# Designing a minibinder against a DUF4313 protein

The target is a DUF4313 domain-containing protein from Candidatus Borkfalkia: MISVRFFLKEGYPVSCELKDGENVFFGGVTAQGEFFCEKGVPYPEMMLRALVNKCMDGRIPVLFARDEWGVDLARFGFEREGGKYACPRERLRLPHDCEKAP

The starting binder has 75 residues: QQIVRKKMTEKNYRELLEWAFEESKKRGLKYTAWMFMVEKKPSKKFVRKIEKTIKELEKKYGIKVKVALAYFDPQ

A model of the two together, with the target as the first chain:
Amino acid sequence: MISVRFFLKEGYPVSCELKDGENVFFGGVTAQGEFFCEKGVPYPEMMLRALVNKCMDGRIPVLFARDEWGVDLARFGFEREGGKYACPRERLRLPHDCEKAP
Amino acid sequence: QQIVRKKMTEKNYRELLEWAFEESKKRGLKYTAWMFMVEKKPSKKFVRKIEKTIKELEKKYGIKVKVALAYFDPQ
């Protein structure tokens, strides 16, 4: 079973760790809105979804991500702006979101 | 890979897990991961109940599902 623990970390309004067995990986969003994930995370889209879910209800007005996630960021509302992707908070989406769960 | 924003609790976990397996079957998903939100760090006992239920449902539906639990723990 995988765990995604959200916690408090200075410099990261949103921070979490993904634990898969004995391996733990950090992911977060900086105060400037930059999405960050440790290299080699086994479930990068799961990490991204966890961070996007938090930011959708947060207060960071524009989010940014580099093209290092290996995930189609456009699916989440990001658009390429020069050397990286950007997304106003109100455009953030969770594709195939399962809001109809009982 | 999917996220369920409805909170998983000791009262509804079986219903949510069964729904996720049924949804995986309807969509033809194989080797899919489902992330569920829980209010706080789940107890060892609750984790064991969840794992047991997953094994039962994997057998019932003939599919494998990776489950993730997401929670806030400031410690």

The site spans the target's first strand (Ile2 to Phe7), a helix face (Glu45 to Asp57) and its tail (Leu94 to Pro102). Initially, the binder's third strand pairs with that strand, its opening residues meet the helix, and its first helix meets the tail.

All structures and outcomes here are predicted, not measured. Each design mutates the best so far, the incumbent, and its mutations carry forward only if it takes over. Residues belong to the binder unless marked as the target's.

## Design 1

Would Lys6 to Tyr, Leu16 to Phe, Arg27 to Tyr and Ala70 to Glu strengthen the binder's grip?

Result: No, the predicted grip weakens. Positions 6 and 16 let go of target Pro102. Glu70 presses against target Val4 and Phe6, which alanine only grazes, and these nonpolar neighbours probably suit a charge poorly.

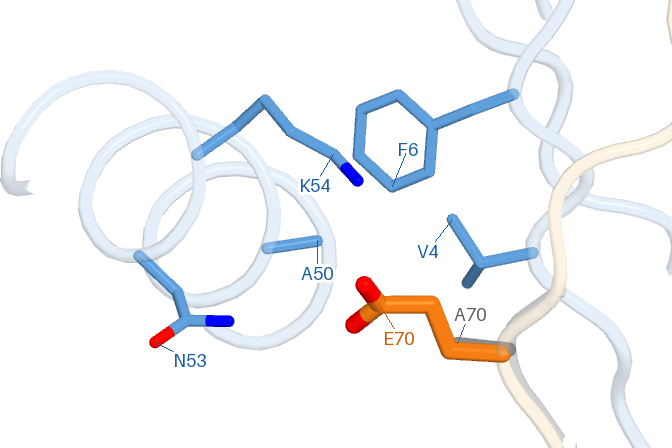
Ala70 to Glu, old side chain gray and new orange, with target Val4 and Phe6 in blue. Only one of the repeated predictions is pictured each time, with dashes for its possible hydrogen bonds; the discussion ignores those that don't recur across predictions.

## Design 2

Does a variant with Gln1 to Asn, Leu16 to Trp, Met37 to Gln and Ile54 to Val outperform the incumbent?

Result: Yes, it is predicted to bind better and takes over. Trp16 reaches target Ala101 as well as Pro102, and Arg5 gains packing against target Met56 and Leu94. Either may outweigh position 1's lost hydrogen bond to target Met46.

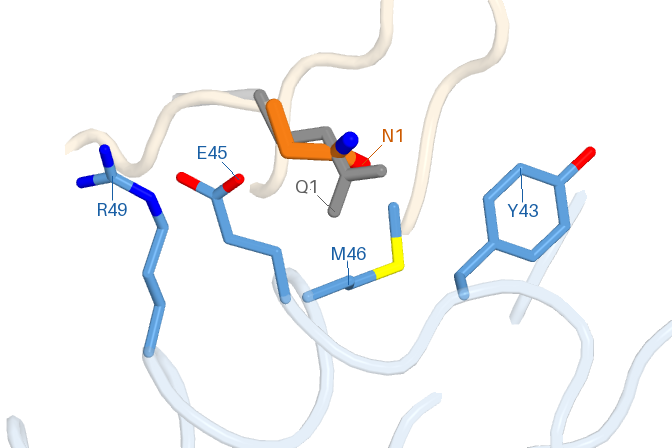
Gln1 to Asn, beside target Glu45, Met46 and Arg49.

## Design 3

How will Gln2 to His, Leu29 to Glu and Met35 to Thr affect complex formation?

Result: It is predicted to be favoured, making this the incumbent. In the second strand, Thr35 gives up methionine's packing against the target helix, but His2 gains target Asp97, Ile3 target Ala50, and Trp19 target Lys100. The smaller residue may let its neighbours settle closer.

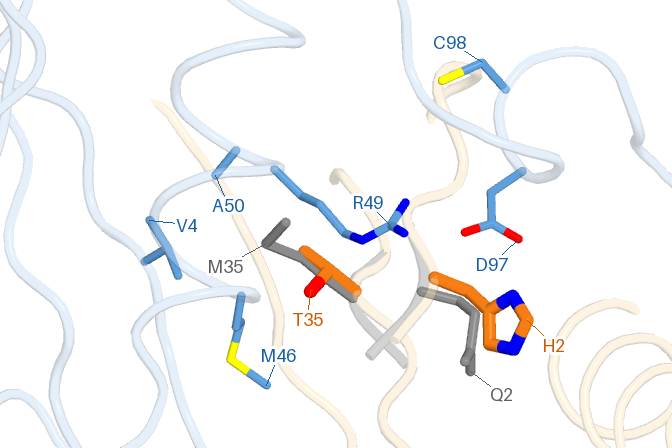
Met35 to Thr and Gln2 to His, with target Met46, Ala50 and Asp97.

## Design 4

Is binding tighter, looser or the same with His2 to Gln, Glu15 to Lys, Gln37 to Glu and Val67 to Ile?

Result: Far looser, as modelled. Position 2 trades target Asp97 for His96 and Cys98, while Asn1 and Ile3 lose packing against target Arg49. Glu37 keeps the hydrogen bond to target Asn53, though its charge may be costly there.

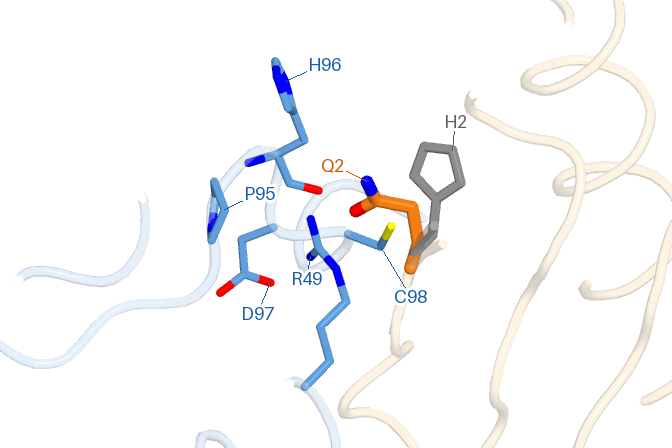
His2 to Gln, near target His96, Asp97 and Cys98.

## Design 5

Would Ile3 to Phe, Tyr13 to Leu, Glu15 to Lys and Val38 to Ala strengthen the grip?

Result: No, predicted binding stays roughly level. Phe3 keeps isoleucine's partners, including target Ala50 and Leu94, suggesting room for a ring. Lys15 still touches target Pro102, so it is unlikely to explain design 4 alone.

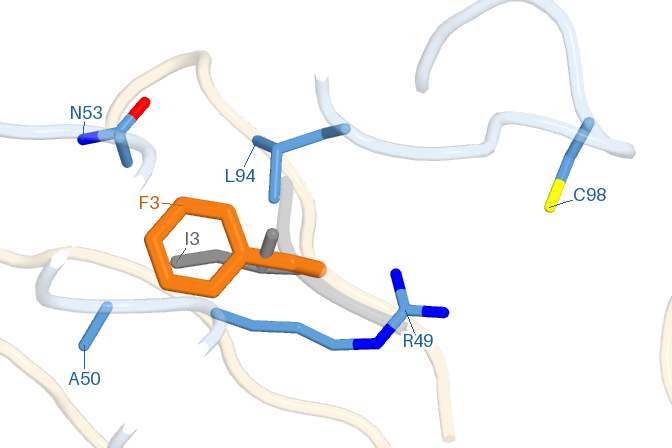
Ile3 to Phe, among target Arg49, Ala50, Asn53 and Leu94.

## Design 6

Does combining His2 to Tyr, Val4 to Arg, Glu51 to Phe and Tyr71 to Leu outperform the incumbent?

Result: No, it is predicted to underperform badly. In the incumbent, Glu51 hydrogen-bonds to target Met1 and Tyr71 lies against target Arg5. The variant cannot be placed reliably, so contacts cannot identify the cause.

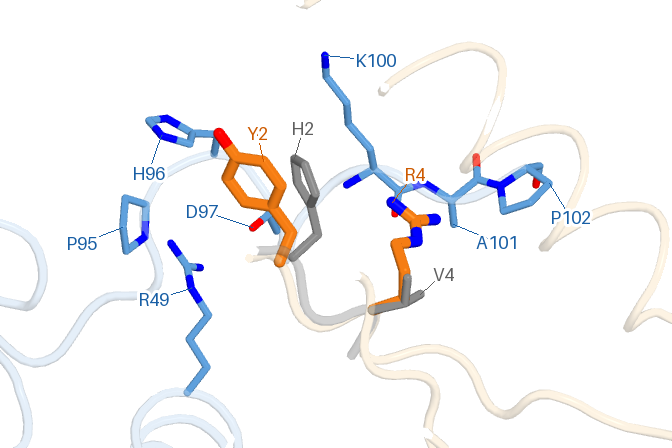
His2 to Tyr and Val4 to Arg, overlaid on the incumbent's pose near target Arg49 and Asp97.

## Design 7

What will Ile3 to Tyr, Trp19 to Tyr, Lys66 to Val and Asp73 to Gln do to complex formation?

Result: It is predicted to be largely unaffected. Position 3 again accepts a ring, and Gln73 preserves the backbone hydrogen bonds. Position 19 loses target Lys100 and position 66 target Ile2, without evident net cost.

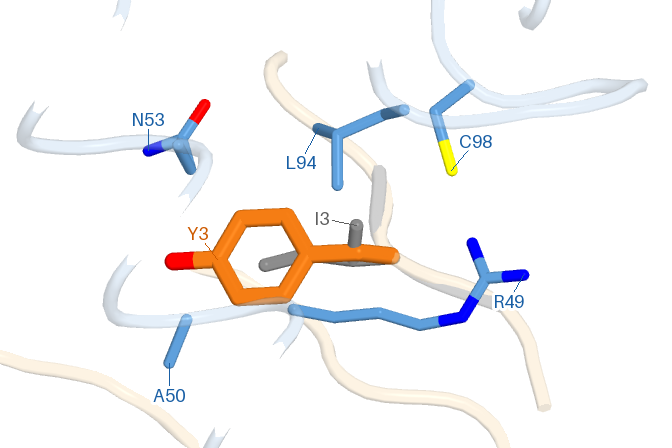
Ile3 to Tyr, among target Arg49, Asn53 and Leu94.

## Design 8

What is the verdict on Val67 to Phe, Ala70 to Met and Phe72 to Met: tighter, looser or the same?

Result: Looser, by prediction. Met70 adds packing against target Val4, Phe6 and Ala50, but Ile3 loses that alanine and Gln37 its bond to target Asn53. As in design 1, position 70 may be overfilled.

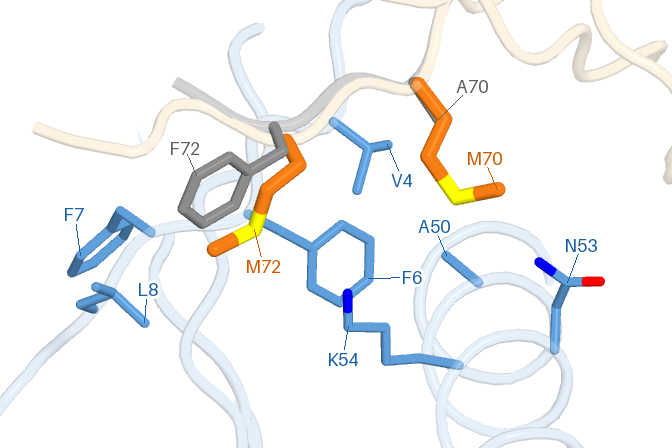
Phe72 to Met and Ala70 to Met, with target Val4, Phe6 and Leu8.

## Design 9

Would Asn1 to Gln, Trp16 to Leu, Trp19 to Lys and Tyr71 to Met strengthen the grip?

Result: No, the predicted grip weakens greatly, and no dependable arrangement emerges. Removing aromatic rings that rest against the target's tail and its Arg5 is a plausible cause.

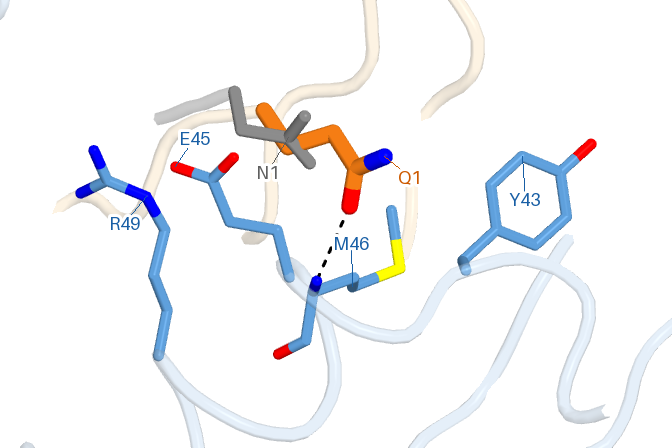
Asn1 to Gln, with target Glu45 and Arg49.

## Design 10

Does a variant with Ile3 to Leu, Ala33 to Phe, Glu51 to Leu and Tyr71 to Glu outperform the incumbent?

Result: No, its computed binding is far worse. Leu3 loses target Ala50 and Leu94, while positions 51 and 71 lose hydrogen bonds to target Met1 and Phe6, respectively. Phe33's new packing against target Tyr43 apparently cannot compensate.

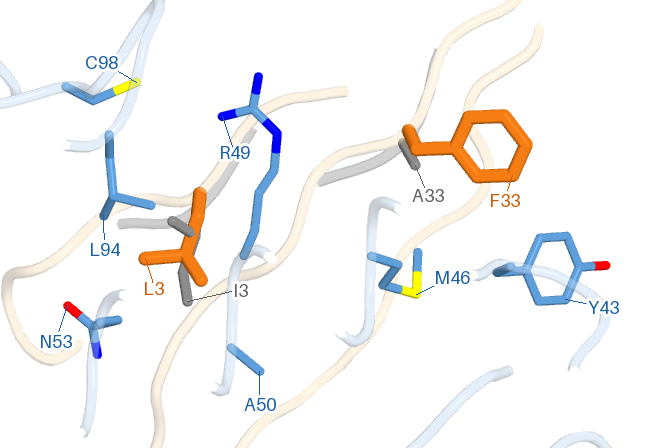
Ile3 to Leu and Ala33 to Phe, with target Tyr43, Ala50 and Leu94.

## Design 11

How will complex formation respond to Arg5 to Trp, Trp19 to Tyr, Ala68 to Gly and Leu69 to Ile?

Result: It is predicted to be strongly disfavoured. Trp5 cannot make arginine's salt bridge to target Asp57. Gly68 largely gives up target Ile2 and Met46, and its flexibility may also loosen the strand.

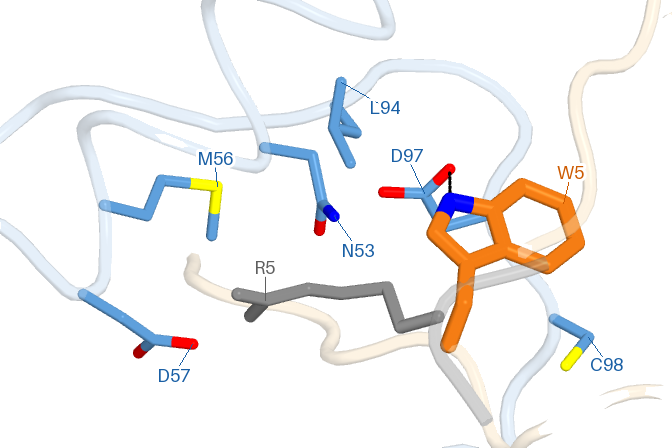
Arg5 to Trp, near target Asn53, Met56 and Asp57.

## Design 12

Is binding tighter, looser or the same with Glu15 to Asp, Glu23 to Tyr, Glu51 to Lys and Leu69 to Val?

Result: About the same, as modelled. Val69 maintains strand pairing with target Ile2 and Val4. Position 15 loses target Pro102 and position 51 its hydrogen bond to target Met1, suggesting neither contact is essential.

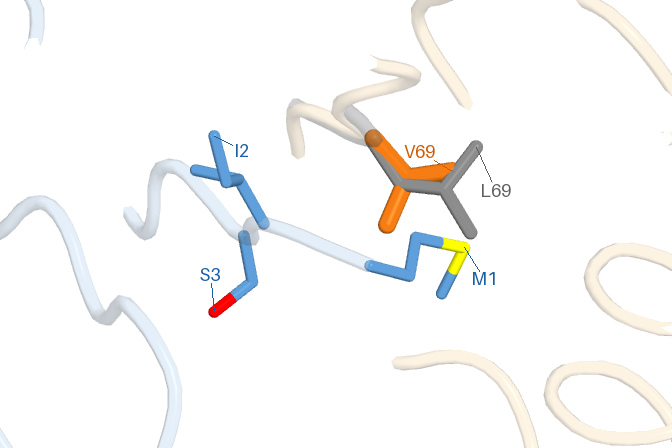
Leu69 to Val, beside target Met1, Ile2 and Ser3.

## Design 13

Would Asn1 to Asp, Arg5 to Ala, Gln37 to Phe and Ala68 to Ile strengthen the grip?

Result: No, predicted binding falls sharply, leaving the binder's position uncertain. Ala5 and Phe37 lack the polar groups that engage target Asn53 and Asp57, and Ile68 may crowd the paired strands.

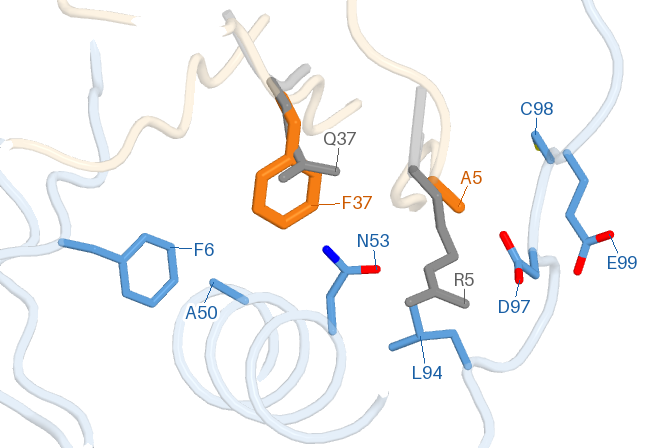
Arg5 to Ala and Gln37 to Phe, with target Asn53 and Leu94.

## Design 14

Does combining Glu15 to Asp, Tyr31 to Arg and Tyr71 to Arg outperform the incumbent?

Result: No, it is predicted to underperform. Arg71 keeps tyrosine's backbone bonds but brings positive charge close to target Arg5. Repulsion is a reasonable suspect, since design 12 tolerates Asp15 and position 31 makes no lasting contact.

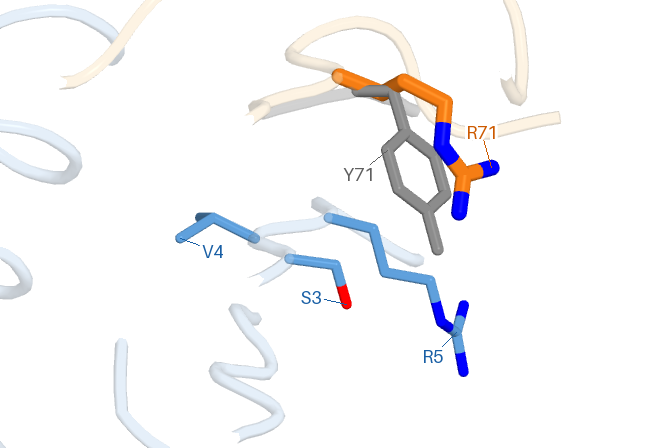
Tyr71 to Arg, beside target Ser3, Val4 and Arg5.

## Design 15

How will Asn1 to His, Val67 to Ile, Tyr71 to Ala and Pro74 to Gly affect complex formation?

Result: It is predicted to be heavily disfavoured, with no trustworthy structure to inspect. Losing the ring against target Arg5 may matter: Leu, Met, Glu, Arg and Ala at position 71 all accompany setbacks, though always alongside other mutations.

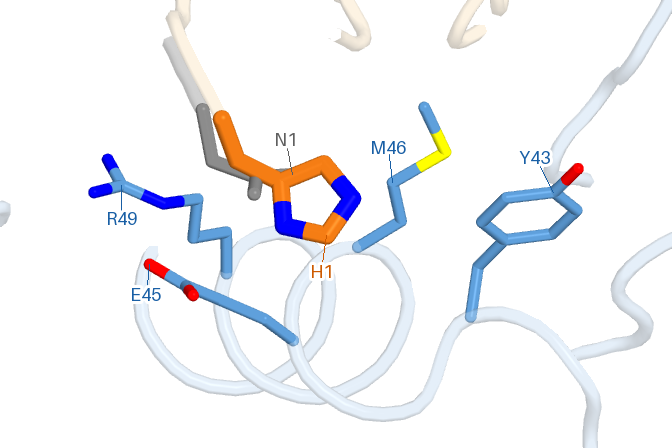
Asn1 to His, with target Glu45 and Arg49.

## Design 16

What is the verdict on Trp16 to Leu, Trp19 to Phe and Glu23 to Lys: tighter, looser or the same?

Result: Looser, by prediction. Phe19 retains tryptophan's partners, but Leu16 only brushes target Pro102. Together with design 2, this suggests that tryptophan's broad face at 16 suits the proline ring.

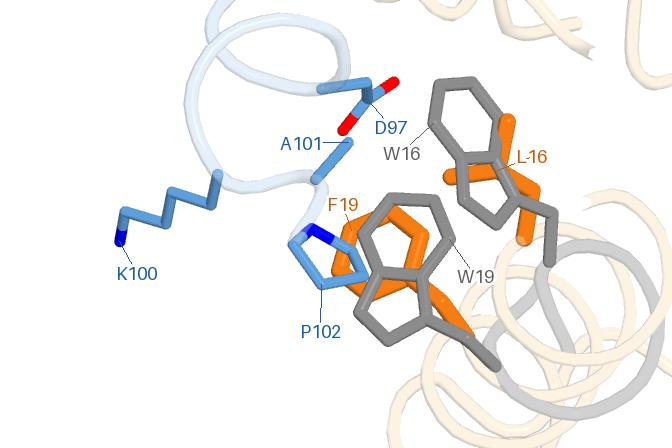
Trp19 to Phe and Trp16 to Leu, near target Lys100, Ala101 and Pro102.

## Design 17

Would Lys6 to His, Val67 to Leu and Phe72 to Tyr strengthen the grip?

Result: No, expected binding hardly moves. Like phenylalanine, Tyr72 covers target Phe6, Phe7 and Leu8. Leu67 adds contact with target Met1 without apparent benefit.

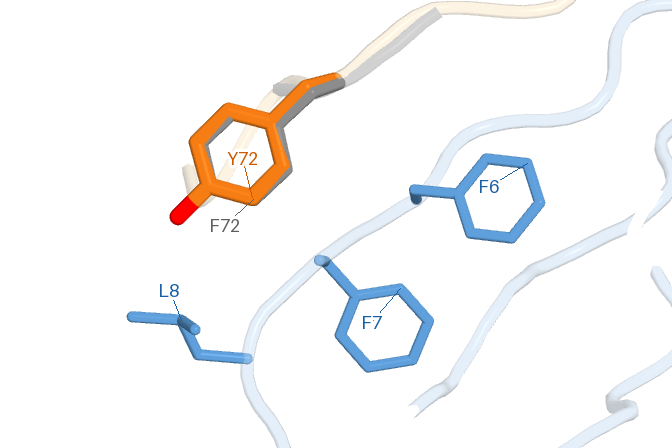
Phe72 to Tyr, beside target Phe6, Phe7 and Leu8.

## Design 18

Does a variant with His2 to Arg, Ile50 to Val and Leu69 to Gln outperform the incumbent?

Result: No, its predicted binding is much poorer. Arg2 leaves target Asp97, and Asn1 and Ile3 lose target Arg49. Gln69 preserves strand pairing, but its polar amide probably suits target Met1 less than leucine does.

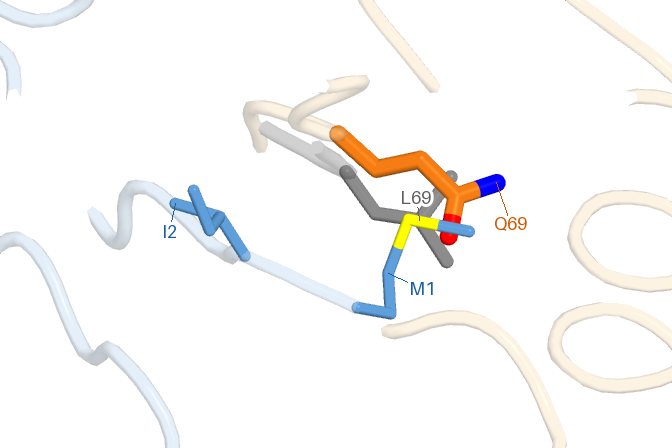
Leu69 to Gln, beside target Met1 and Ile2.

## What this target wants

The best predicted binder is design 3, carrying Asn1, His2, Trp16, Glu29, Thr35, Gln37 and Val54: NHIVRKKMTEKNYREWLEWAFEESKKRGEKYTAWTFQVEKKPSKKFVRKIEKTVKELEKKYGIKVKVALAYFDPQ

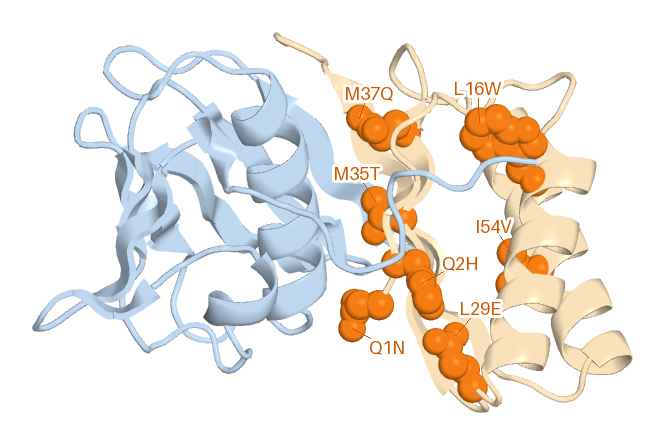
The final complex, target pale blue and binder pale orange, with side chains changed from the start as orange spheres.

Because mutations come in groups, each preference is an inference. The predictions favour backbone pairing between positions 67 to 73 and the target's first strand, with alanine at 68 and 70, leucine or valine at 69, a ring at 72 and, most consistently, Tyr71 against target Arg5.

At the target helix, they favour isoleucine or an aromatic ring at 3, Arg5 for target Asp57 and neutral, polar Gln37 for target Asn53. At the tail, they favour His2, Trp16 and an aromatic residue at 19.

They discourage bulk at 70, glutamine at 69, and replacing Arg5, Ala68 or Tyr71. Extra packing at one position is no assurance of better predicted binding when established contacts are lost elsewhere.